Antibody Fv variants against an archaeal DUF3795 domain-containing protein

The starting design is an antibody Fv modelled on a loop-rich face of a DUF3795 domain-containing protein from Archaea. Every structure and binding effect described here is computed rather than measured.

Target sequence: MSNLFSPCGINCAACPWYKGEMEPQCAGCYAVEGKPFWGTCEAFSCAAEHGVEHCGLCSDFPCREFMTRYDPREGPENALMRAGLLAYRAKYGDEEALELLEKAESYEKPE

Starting design: VH: QVQLVQSGAEVKKPGASVKVSCKASGYTFTNYFIHWVRQAPGQGLEWMGYIVPQNGNAKYNEKFRGKATMTSDTSASTAYMELSSLRSDDTAVYYCARTTYDRLEFYYWGQGTTVTVSS VL: DIVMTQSPSTLSASVGDRVTITCKASQDVSKKLAWYQQKPGKAPKLLISDASKLASGVPSRFSGSGSGTEFTLTISSLQPDDFATYFCQQNYKGPLTFGQGTKLEIK

Structure prediction before any mutation:
Amino acid sequence: MSNLFSPCGINCAACPWYKGEMEPQCAGCYAVEGKPFWGTCEAFSCAAEHGVEHCGLCSDFPCREFMTRYDPREGPENALMRAGLLAYRAKYGDEEALELLEKAESYEKPE
Amino acid sequence: QVQLVQSGAEVKKPGASVKVSCKASGYTFTNYFIHWVRQAPGQGLEWMGYIVPQNGNAKYNEKFRGKATMTSDTSASTAYMELSSLRSDDTAVYYCARTTYDRLEFYYWGQGTTVTVSS
Amino acid sequence: DIVMTQSPSTLSASVGDRVTITCKASQDVSKKLAWYQQKPGKAPKLLISDASKLASGVPSRFSGSGSGTEFTLTISSLQPDDFATYFCQQNYKGPLTFGQGTKLEIK
């Protein structure tokens, strides 16, 4: 299981706290069992209660609670991206999902 | 509608302290971080650090460690920054701004609080 | 600390002009670069995130580009509302740091 994913599809590889570029350094959701430095993560608790490794494996996914968890100023694009990532992760596993995520993070549109 | 409303302007003498407030509304206060940013007259912006409202922990830019103390009151949805041992070069506008726990974009800012330190 | 250097410090332009502001980082910040607009007496307003993504409600005449250490903000056709001070900011690594600002003045 990769420490680079959270149960809710946050990209730890791009997170400054996970990378140690902001303090305190975050060890990742699975390492801290849903109790990160900022408090208790409801998404982790929900996934654990449903007996799944991440939200993409939940029979209710994508649930209304997941799809409405976004900053109103940024809009739903973040939730849509995280849902797609988790669906891909559920079908093809962590390694393929990570590869796709890294490609997306470094993607440069052709001229 | 997300709002961050700061306390009013302050005039202080050197050696005094001041506590600036930042009252949040329109969102769940404990789900976001509050950062503080200062702007001295005619100068750029300097990041001072942030407070984690859910547990009360703060992280300071080393430049401001010992000068600034950041706290919050979750029952009042309010973040605070106290500046101690004020000097004339602490004269600035102080802003609060909000981020999520995994991104560092400042979409929402308070209106700023002018702190003037003069003898 | 990552030093952000903007150029020019002051830029005079007329309504309708195309203007470009440059921001250089002292080390690689990937695409973790934001642009803010600030008018006198007001808080900064986010214009661009991730070097090139327009923030909600920002007019399409604003655009951003760059990666690594060199970034630009472009206003394709300057409007009266665009006369302000502009700041770049890296959010790649703490402490978060801002450029010194570029004041855009009416000619």
């Amino acid at each position: 299981m990769s420490n680079l994913f959270s149960p809710c599809g946050i990209n730890c590889a791009a997170c400054p706290w996970y990378k140690g570029e902001m303090e305190p350094q975050c060890a990742g959701c699975y390492a801290v069992e849903g109790k990160p430095f900022w408090g208790t993560c409801e998404a982790f608790s929900c996934a654990a209660e449903h007996g799944v490794e991440h939200c993409g494996l939940c029979s209710d996914f994508p649930c209304r609670e997941f799809m409405t968890r976004y900053d109103p100023r940024e809009g739903p694009e973040n939730a849509l991206m995280r849902a797609g990532l988790l669906a891909y992760r559920a079908k093809y596993g962590d390694e393929e999902a990570l590869e796709l995520l890294e490609k997306a993070e470094s993607y440069e549109k052709p001229e | 509608q997300v709002q961050l409303v700061q306390s009013g302007a302050e005039v202080k003498k050197p050696g005094a302290s001041v506590k600036v407030s930042c009252k949040a509304s329109g969102y769940t206060f404990t789900n976001y971080f509050i950062h503080w940013v200062r702007q001295a007259p005619g100068q750029g912006l300097e990041w001072m650090g942030y407070i984690v409202p859910q547990n009360g922990n703060a992280k300071y830019n080393e430049k401001f460690r010992g000068k600034a103390t950041m706290t919050s009151d979750t029952s009042a949805s309010t973040a605070y920054m106290e500046l101690s041992s004020l000097r004339s070069d602490d004269t600035a506008v102080y802003y609060c701004a909000r981020t999520t726990y995994d991104r560092l974009e400042f979409y929402y800012w308070g209106q700023g609080t002018t702190v003037t330190v003069s003898s | 600390d990552i030093v952000m250097t903007q150029s020019p410090s002051t830029l005079s332009a007329s309504v309708g002009d195309r203007v470009t502001i440059t921001c250089k980082a002292s080390q690689d910040v990937s695409k973790k670069l934001a642009w803010y607009q600030q008018k006198p007496g007001k808080a900064p307003k986010l214009l661009i995130s991730d070097a090139s993504k327009l923030a909600s409600g920002v007019p399409s005449r604003f655009s951003g580009s760059g990666s690594g250490t060199e970034f630009t903000l472009t206003i394709s056709s300057l409007q009266p509302d665009d006369f302000a001070t502009y700041f770049c900011q890296q959010n790649y690594k703490g402490p978060l740091t801002f450029g010194q600002g570029t004041k855009l003045e009416i000619k």

Binder residues carry HC (heavy chain) or LC (light chain), and unprefixed residues belong to the target. Numbering runs sequentially along each chain and follows no antibody scheme.

HC F33, HC Y50, HC V52, HC Y101 and HC L104 cover a hydrophobic patch formed by P16, W17, M22, F37 and W38. CDR-L3 meets E21, while CDR-H3 also reaches the charged loop containing D71, R73 and E74. Each variant is compared with the parent, meaning the best design so far.

The first variant is HC E105→K + LC Y92→K. The CDR-H3 glutamate sits close to E74, and the CDR-L3 tyrosine rests against E21. The pair is predicted to be beneficial and becomes the parent. HC K105 forms a salt bridge with E74 and LC K92 forms one with E21, despite lying near K19. Matching two acidic residues with positive charge probably helps, though the separate contributions are unknown.

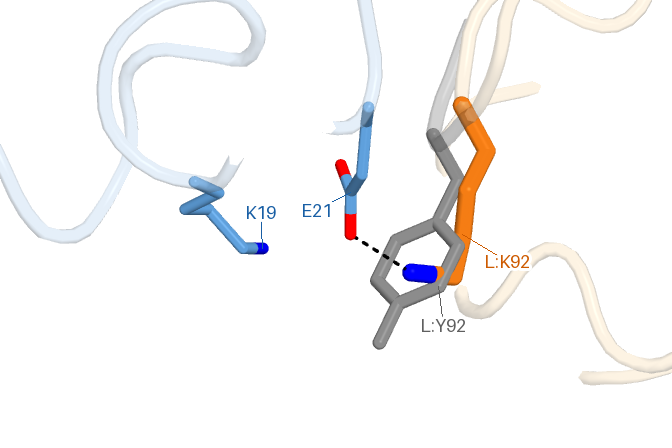
LC Y92→K beside K19 and E21, with the old side chain gray, the new one orange and target residues blue. Here and below, any dashes link polar atoms that lie close in one sampled model; only those that persist from model to model count as bonds in the text.

LC S56→Q changes a CDR-L2 serine whose backbone hydrogen-bonds to R73. The mutation is predicted to be neutral, and the parent stays. Glutamine lies against R73 instead, apparently trading one modest contact for another.

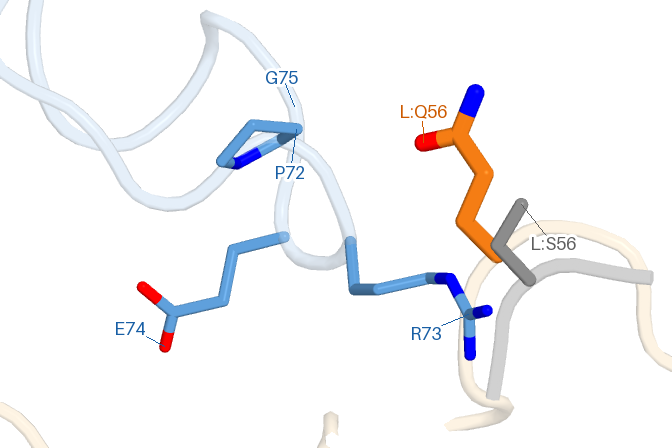
LC S56→Q with target residues P72, R73, E74 and G75.

At the end of CDR-H3, HC Y108→D replaces a ring that leans on R73. By the model, this variant is more likely to bind, and it is carried forward. The aspartate makes a salt bridge with R73, suggesting that a countercharge suits this arginine better than an aromatic face does. Elsewhere, HC Y32 gains packing and a hydrogen bond with D71.

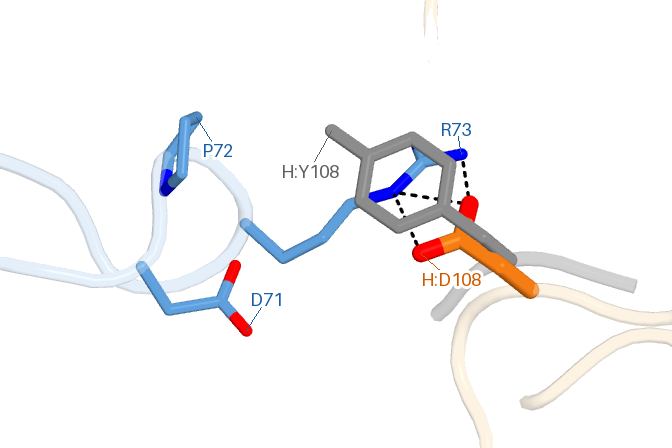
HC Y108→D with target residues D71, P72 and R73.

LC G94→R + LC L96→V alters two CDR-L3 residues. The glycine shares a backbone-to-backbone hydrogen bond with E21, and the leucine contacts M22. The combination is predicted to be strongly deleterious and is dropped. The model cannot place this Fv reliably, so there are no new contacts to interpret. Arginine may crowd the loop or disfavor a backbone shape open to glycine, and valine may fall short of M22.

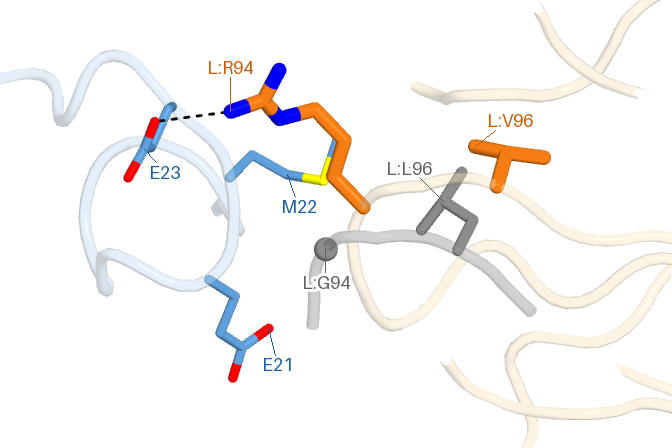
LC G94→R + LC L96→V with target residues E21, M22 and E23.

Next comes HC Y50→F + LC L96→A. The CDR-H2 tyrosine touches W17 and M22 and hydrogen-bonds to W17 and the E23 backbone, while the leucine also touches M22. The model rates this variant less likely to bind, so it is set aside. Lacking the hydroxyl, HC F50 loses both hydrogen bonds and keeps only its packing with W17. LC A96 makes no lasting contact. Either loss could account for the decline.

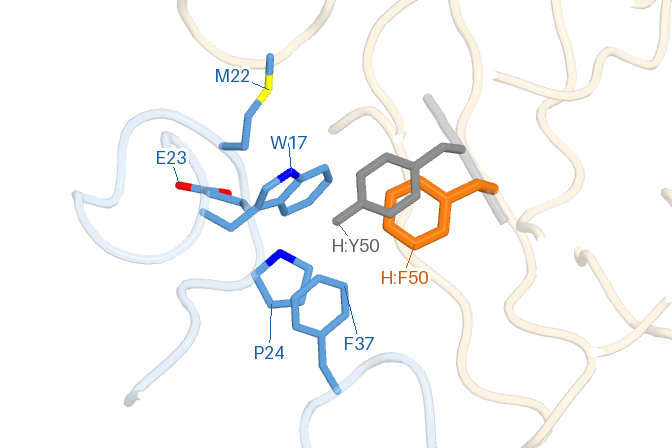
HC Y50→F with target residues W17, M22, E23, P24 and F37.

HC Y101→V shrinks a CDR-H3 side chain that lies against I10 and W38. The predicted effect is neutral, and tyrosine is retained. Valine still reaches W38 but not I10, and HC T100 now settles against D71. A smaller hydrophobic group seems adequate in this parent.

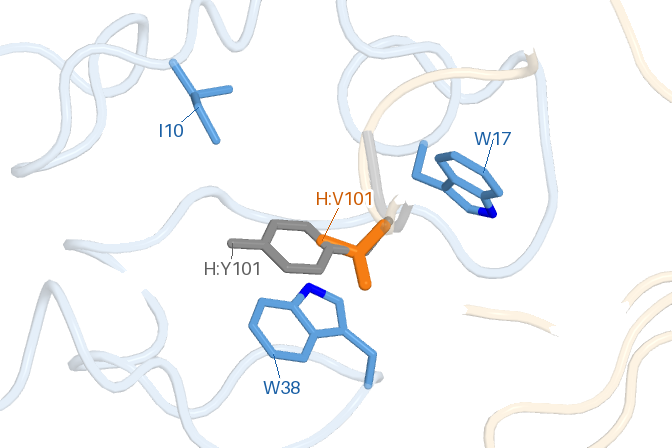
HC Y101→V with target residues I10, W17 and W38.

One position earlier, HC T100→Y replaces a threonine that only grazes W17 and D71. This mutation is predicted to be beneficial and joins the parent. The ring packs against Y70 and D71, probably covering surface that threonine is too short to reach. HC Y107 also gains a hydrogen bond to E74, although HC R98 now sits near the like charge of R73.

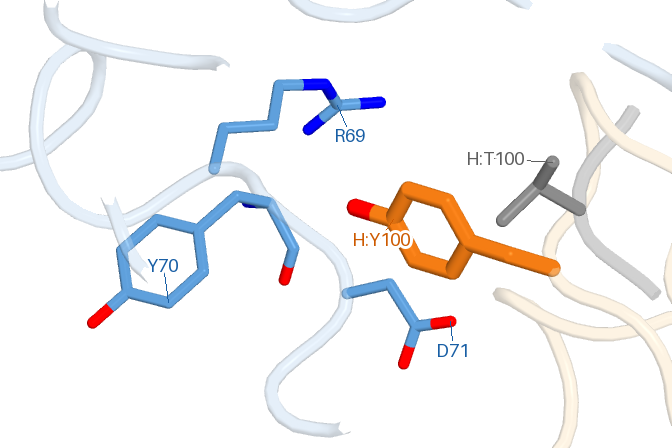
HC T100→Y with target residues R69, Y70 and D71.

HC Y101→F removes the hydroxyl from a tyrosine that, in this parent, contacts W38 and hydrogen-bonds to R69. The variant is about as likely to bind, by the model, and the parent is unchanged. Phenylalanine gives up the hydrogen bond but lies against I10, W38 and R69. As with valine, hydrophobic contact with W38 persists, which may be the main requirement here.

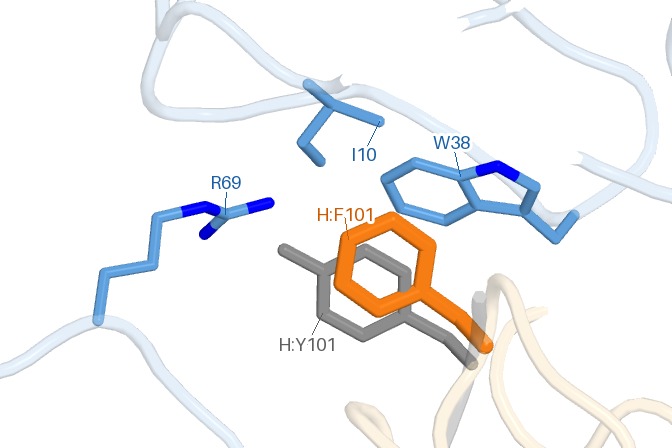
HC Y101→F with target residues I10, W38 and R69.

LC L96→I exchanges the leucine on M22 for its isomer. The change is predicted to be deleterious, and leucine stays. Isoleucine only brushes M22, the framework residue HC W47 loses its own contact with M22, and HC F33 comes away from W17. Since the two isomers are equal in size, shape is the likely issue: branching nearer the backbone seems to fit the methionine less well.

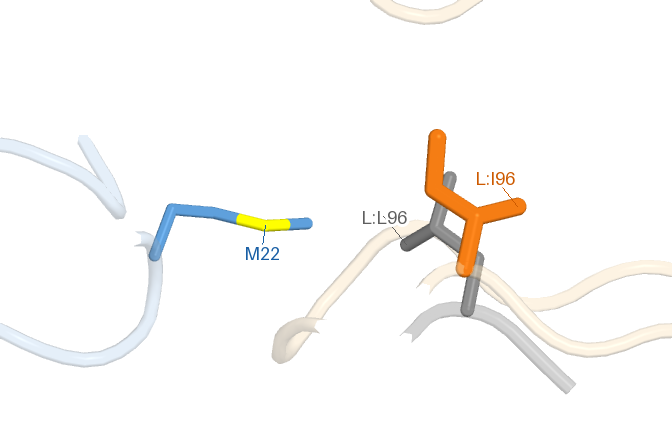
LC L96→I with target residue M22.

HC Y100→E + HC Y101→F changes adjacent tyrosines, the first resting on Y70 and D71, the second engaging W38 and R69. By the model, the result is far less likely to bind, and it is not kept. HC E100 loses the packing and puts negative charge beside D71, while HC F101 touches I10 and W38. Because the phenylalanine alone is neutral in the same parent, the glutamate is the probable cause.

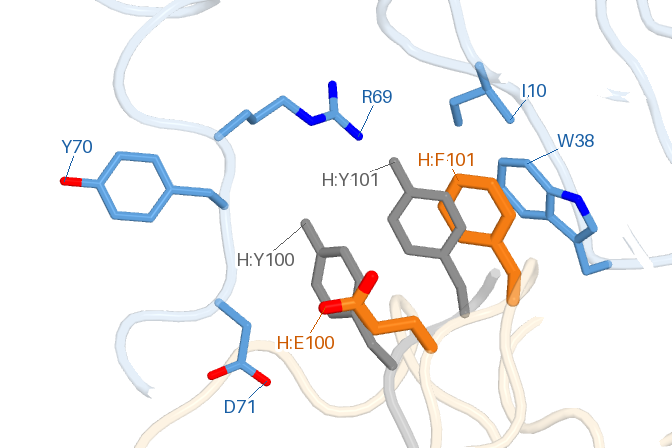
HC Y100→E + HC Y101→F with target residues I10, W38, R69, Y70 and D71.

In CDR-H1, HC Y32→E replaces a tyrosine that hydrogen-bonds to D71. A strongly deleterious effect is predicted, so the parent stands. Again a carboxylate lands near D71, and repulsion plausibly unsettles the fit along this loop. HC Y100 loses contact with Y70 and HC K105 loses its salt bridge to E74, which a new bridge from HC R98 to D71 evidently does not offset.

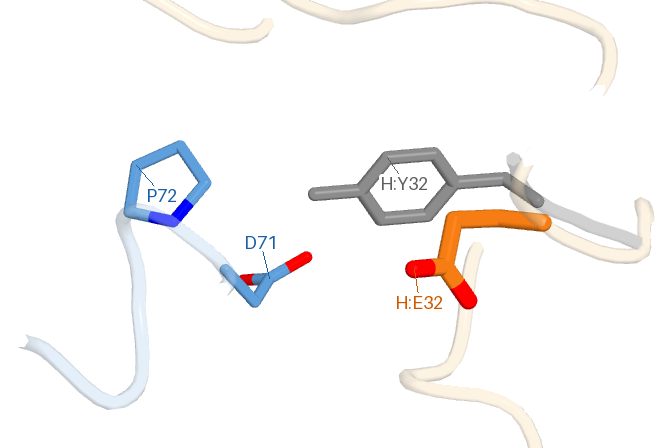
HC Y32→E with target residues D71 and P72.

HC N57→D + HC D108→Q changes a CDR-H2 asparagine that skims F37 and the aspartate paired with R73. This variant is less likely to bind, by the model, and is discarded. HC D57 finds no stable partner. HC Q108 touches and hydrogen-bonds to R73, but cannot balance its charge. The lost salt bridge is a reasonable explanation, though a cost from HC D57 cannot be excluded.

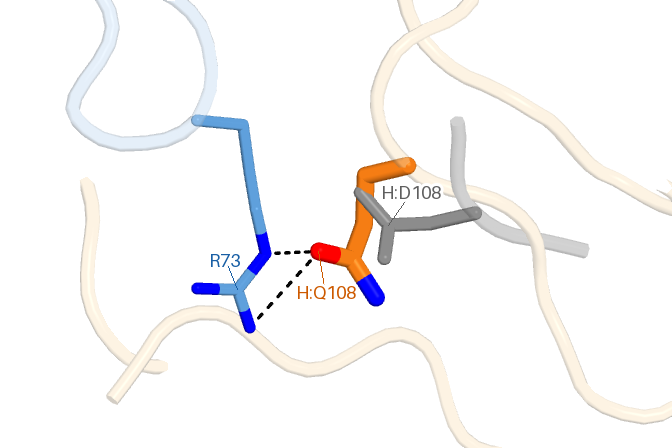
HC D108→Q with target residue R73.

HC Y107→D + HC D108→N moves the negative charge one place along CDR-H3. In the parent, the tyrosine lies across R73 and E74 and hydrogen-bonds to E74, while the aspartate pairs with R73. The move is predicted to be strongly deleterious and is not adopted. HC D107 loses the ring's contacts and sits near D71, and HC N108 hardly reaches R73. Lost packing, a lost salt bridge and added repulsion may all contribute.

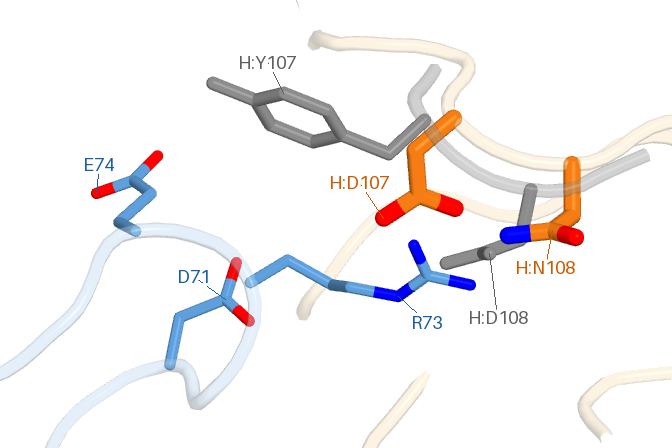
HC Y107→D + HC D108→N with target residues D71, R73 and E74.

In HC Q54→N + HC Y100→Q, the original CDR-H2 glutamine contacts W38 and G39 and hydrogen-bonds to the T40 backbone, and the tyrosine covers Y70 and D71. The prediction is deleterious, leaving the parent in place. The shorter HC N54 keeps its packing but misses T40. HC Q100 hydrogen-bonds to D71 without replacing the ring's packing, and HC K105 parts from E74. The cost could lie with either mutation.

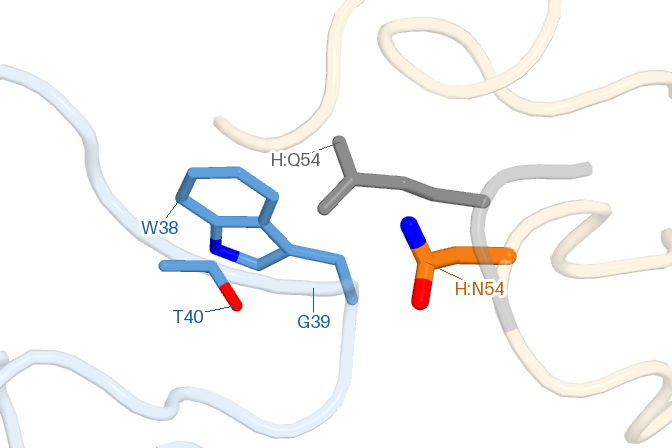
HC Q54→N with target residues W38, G39 and T40.

HC D102→P + HC K105→N replaces a CDR-H3 aspartate in faint contact with I10 and W17, along with the lysine bridged to E74. The model finds this variant more likely to bind, and it becomes the parent. HC P102 packs against I10 and W17, HC Y101 gains C15 and W17, and HC N105 hydrogen-bonds to E74. Proline may suit this nonpolar surface and stiffen the loop, but neither mutation is tested alone. A positive charge at HC 105 appears dispensable in this setting.

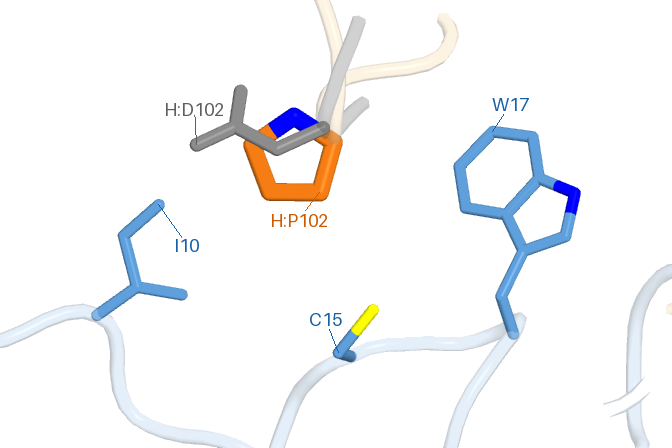
HC D102→P with target residues I10, C15 and W17.

HC P102→A + LC G94→S changes the proline on I10 and W17 and the glycine bonded to the E21 backbone. Together they are predicted to be deleterious, and neither is kept. HC A102 holds W17 but loses I10, and HC Y101 loses C15, W17 and F37. LC S94 preserves the backbone bond and adds contact with M22. The lost contacts point toward the alanine, although serine could carry a conformational cost of its own.

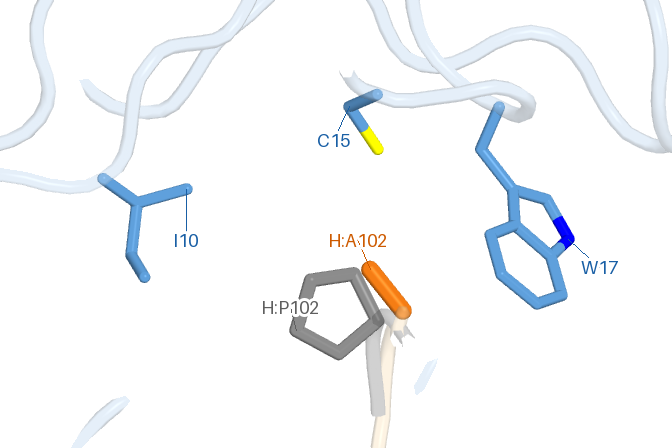
HC P102→A with target residues I10, C15 and W17.

The best design overall differs from the start by HC T100→Y + HC D102→P + HC E105→N + HC Y108→D + LC Y92→K. By the model, it is far more likely to bind than the starting design, and its interface is predicted with confidence.

Final design: VH: QVQLVQSGAEVKKPGASVKVSCKASGYTFTNYFIHWVRQAPGQGLEWMGYIVPQNGNAKYNEKFRGKATMTSDTSASTAYMELSSLRSDDTAVYYCARTYYPRLNFYDWGQGTTVTVSS VL: DIVMTQSPSTLSASVGDRVTITCKASQDVSKKLAWYQQKPGKAPKLLISDASKLASGVPSRFSGSGSGTEFTLTISSLQPDDFATYFCQQNKKGPLTFGQGTKLEIK

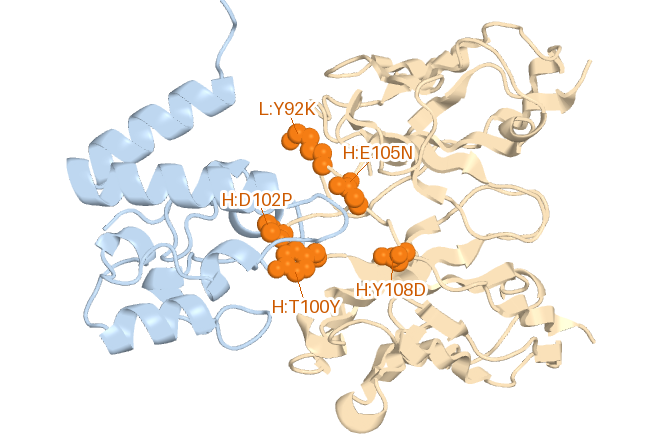
The whole final complex, with the target pale blue, the binder pale orange and side chains that differ from the start as orange spheres.

On the target's hydrophobic patch, the predictions favor close, well-shaped packing. HC F33, HC V52 and HC L104 contact it in both the starting and final designs, though none is varied. HC Y50 and HC Q54 add hydrogen bonds, and the paired mutations that remove these fare worse. LC 96 prefers leucine even over isoleucine, whereas HC 101 accepts tyrosine, phenylalanine or valine in the parents tested. Proline at HC 102 and glycine at LC 94 are favored, on evidence from paired mutations only.

Around that patch, the predictions favor an aromatic ring at HC 100 against Y70 and D71, and an aspartate at HC 108 opposite R73. Paired mutations also support tyrosine at HC 107, lysine at LC 92 facing E21, and a hydrogen-bond donor such as asparagine or lysine at HC 105 facing E74. The clearest thing to avoid is negative charge near D71: every variant with an acidic residue at HC 32, HC 100 or HC 107 is predicted to be far less likely to bind.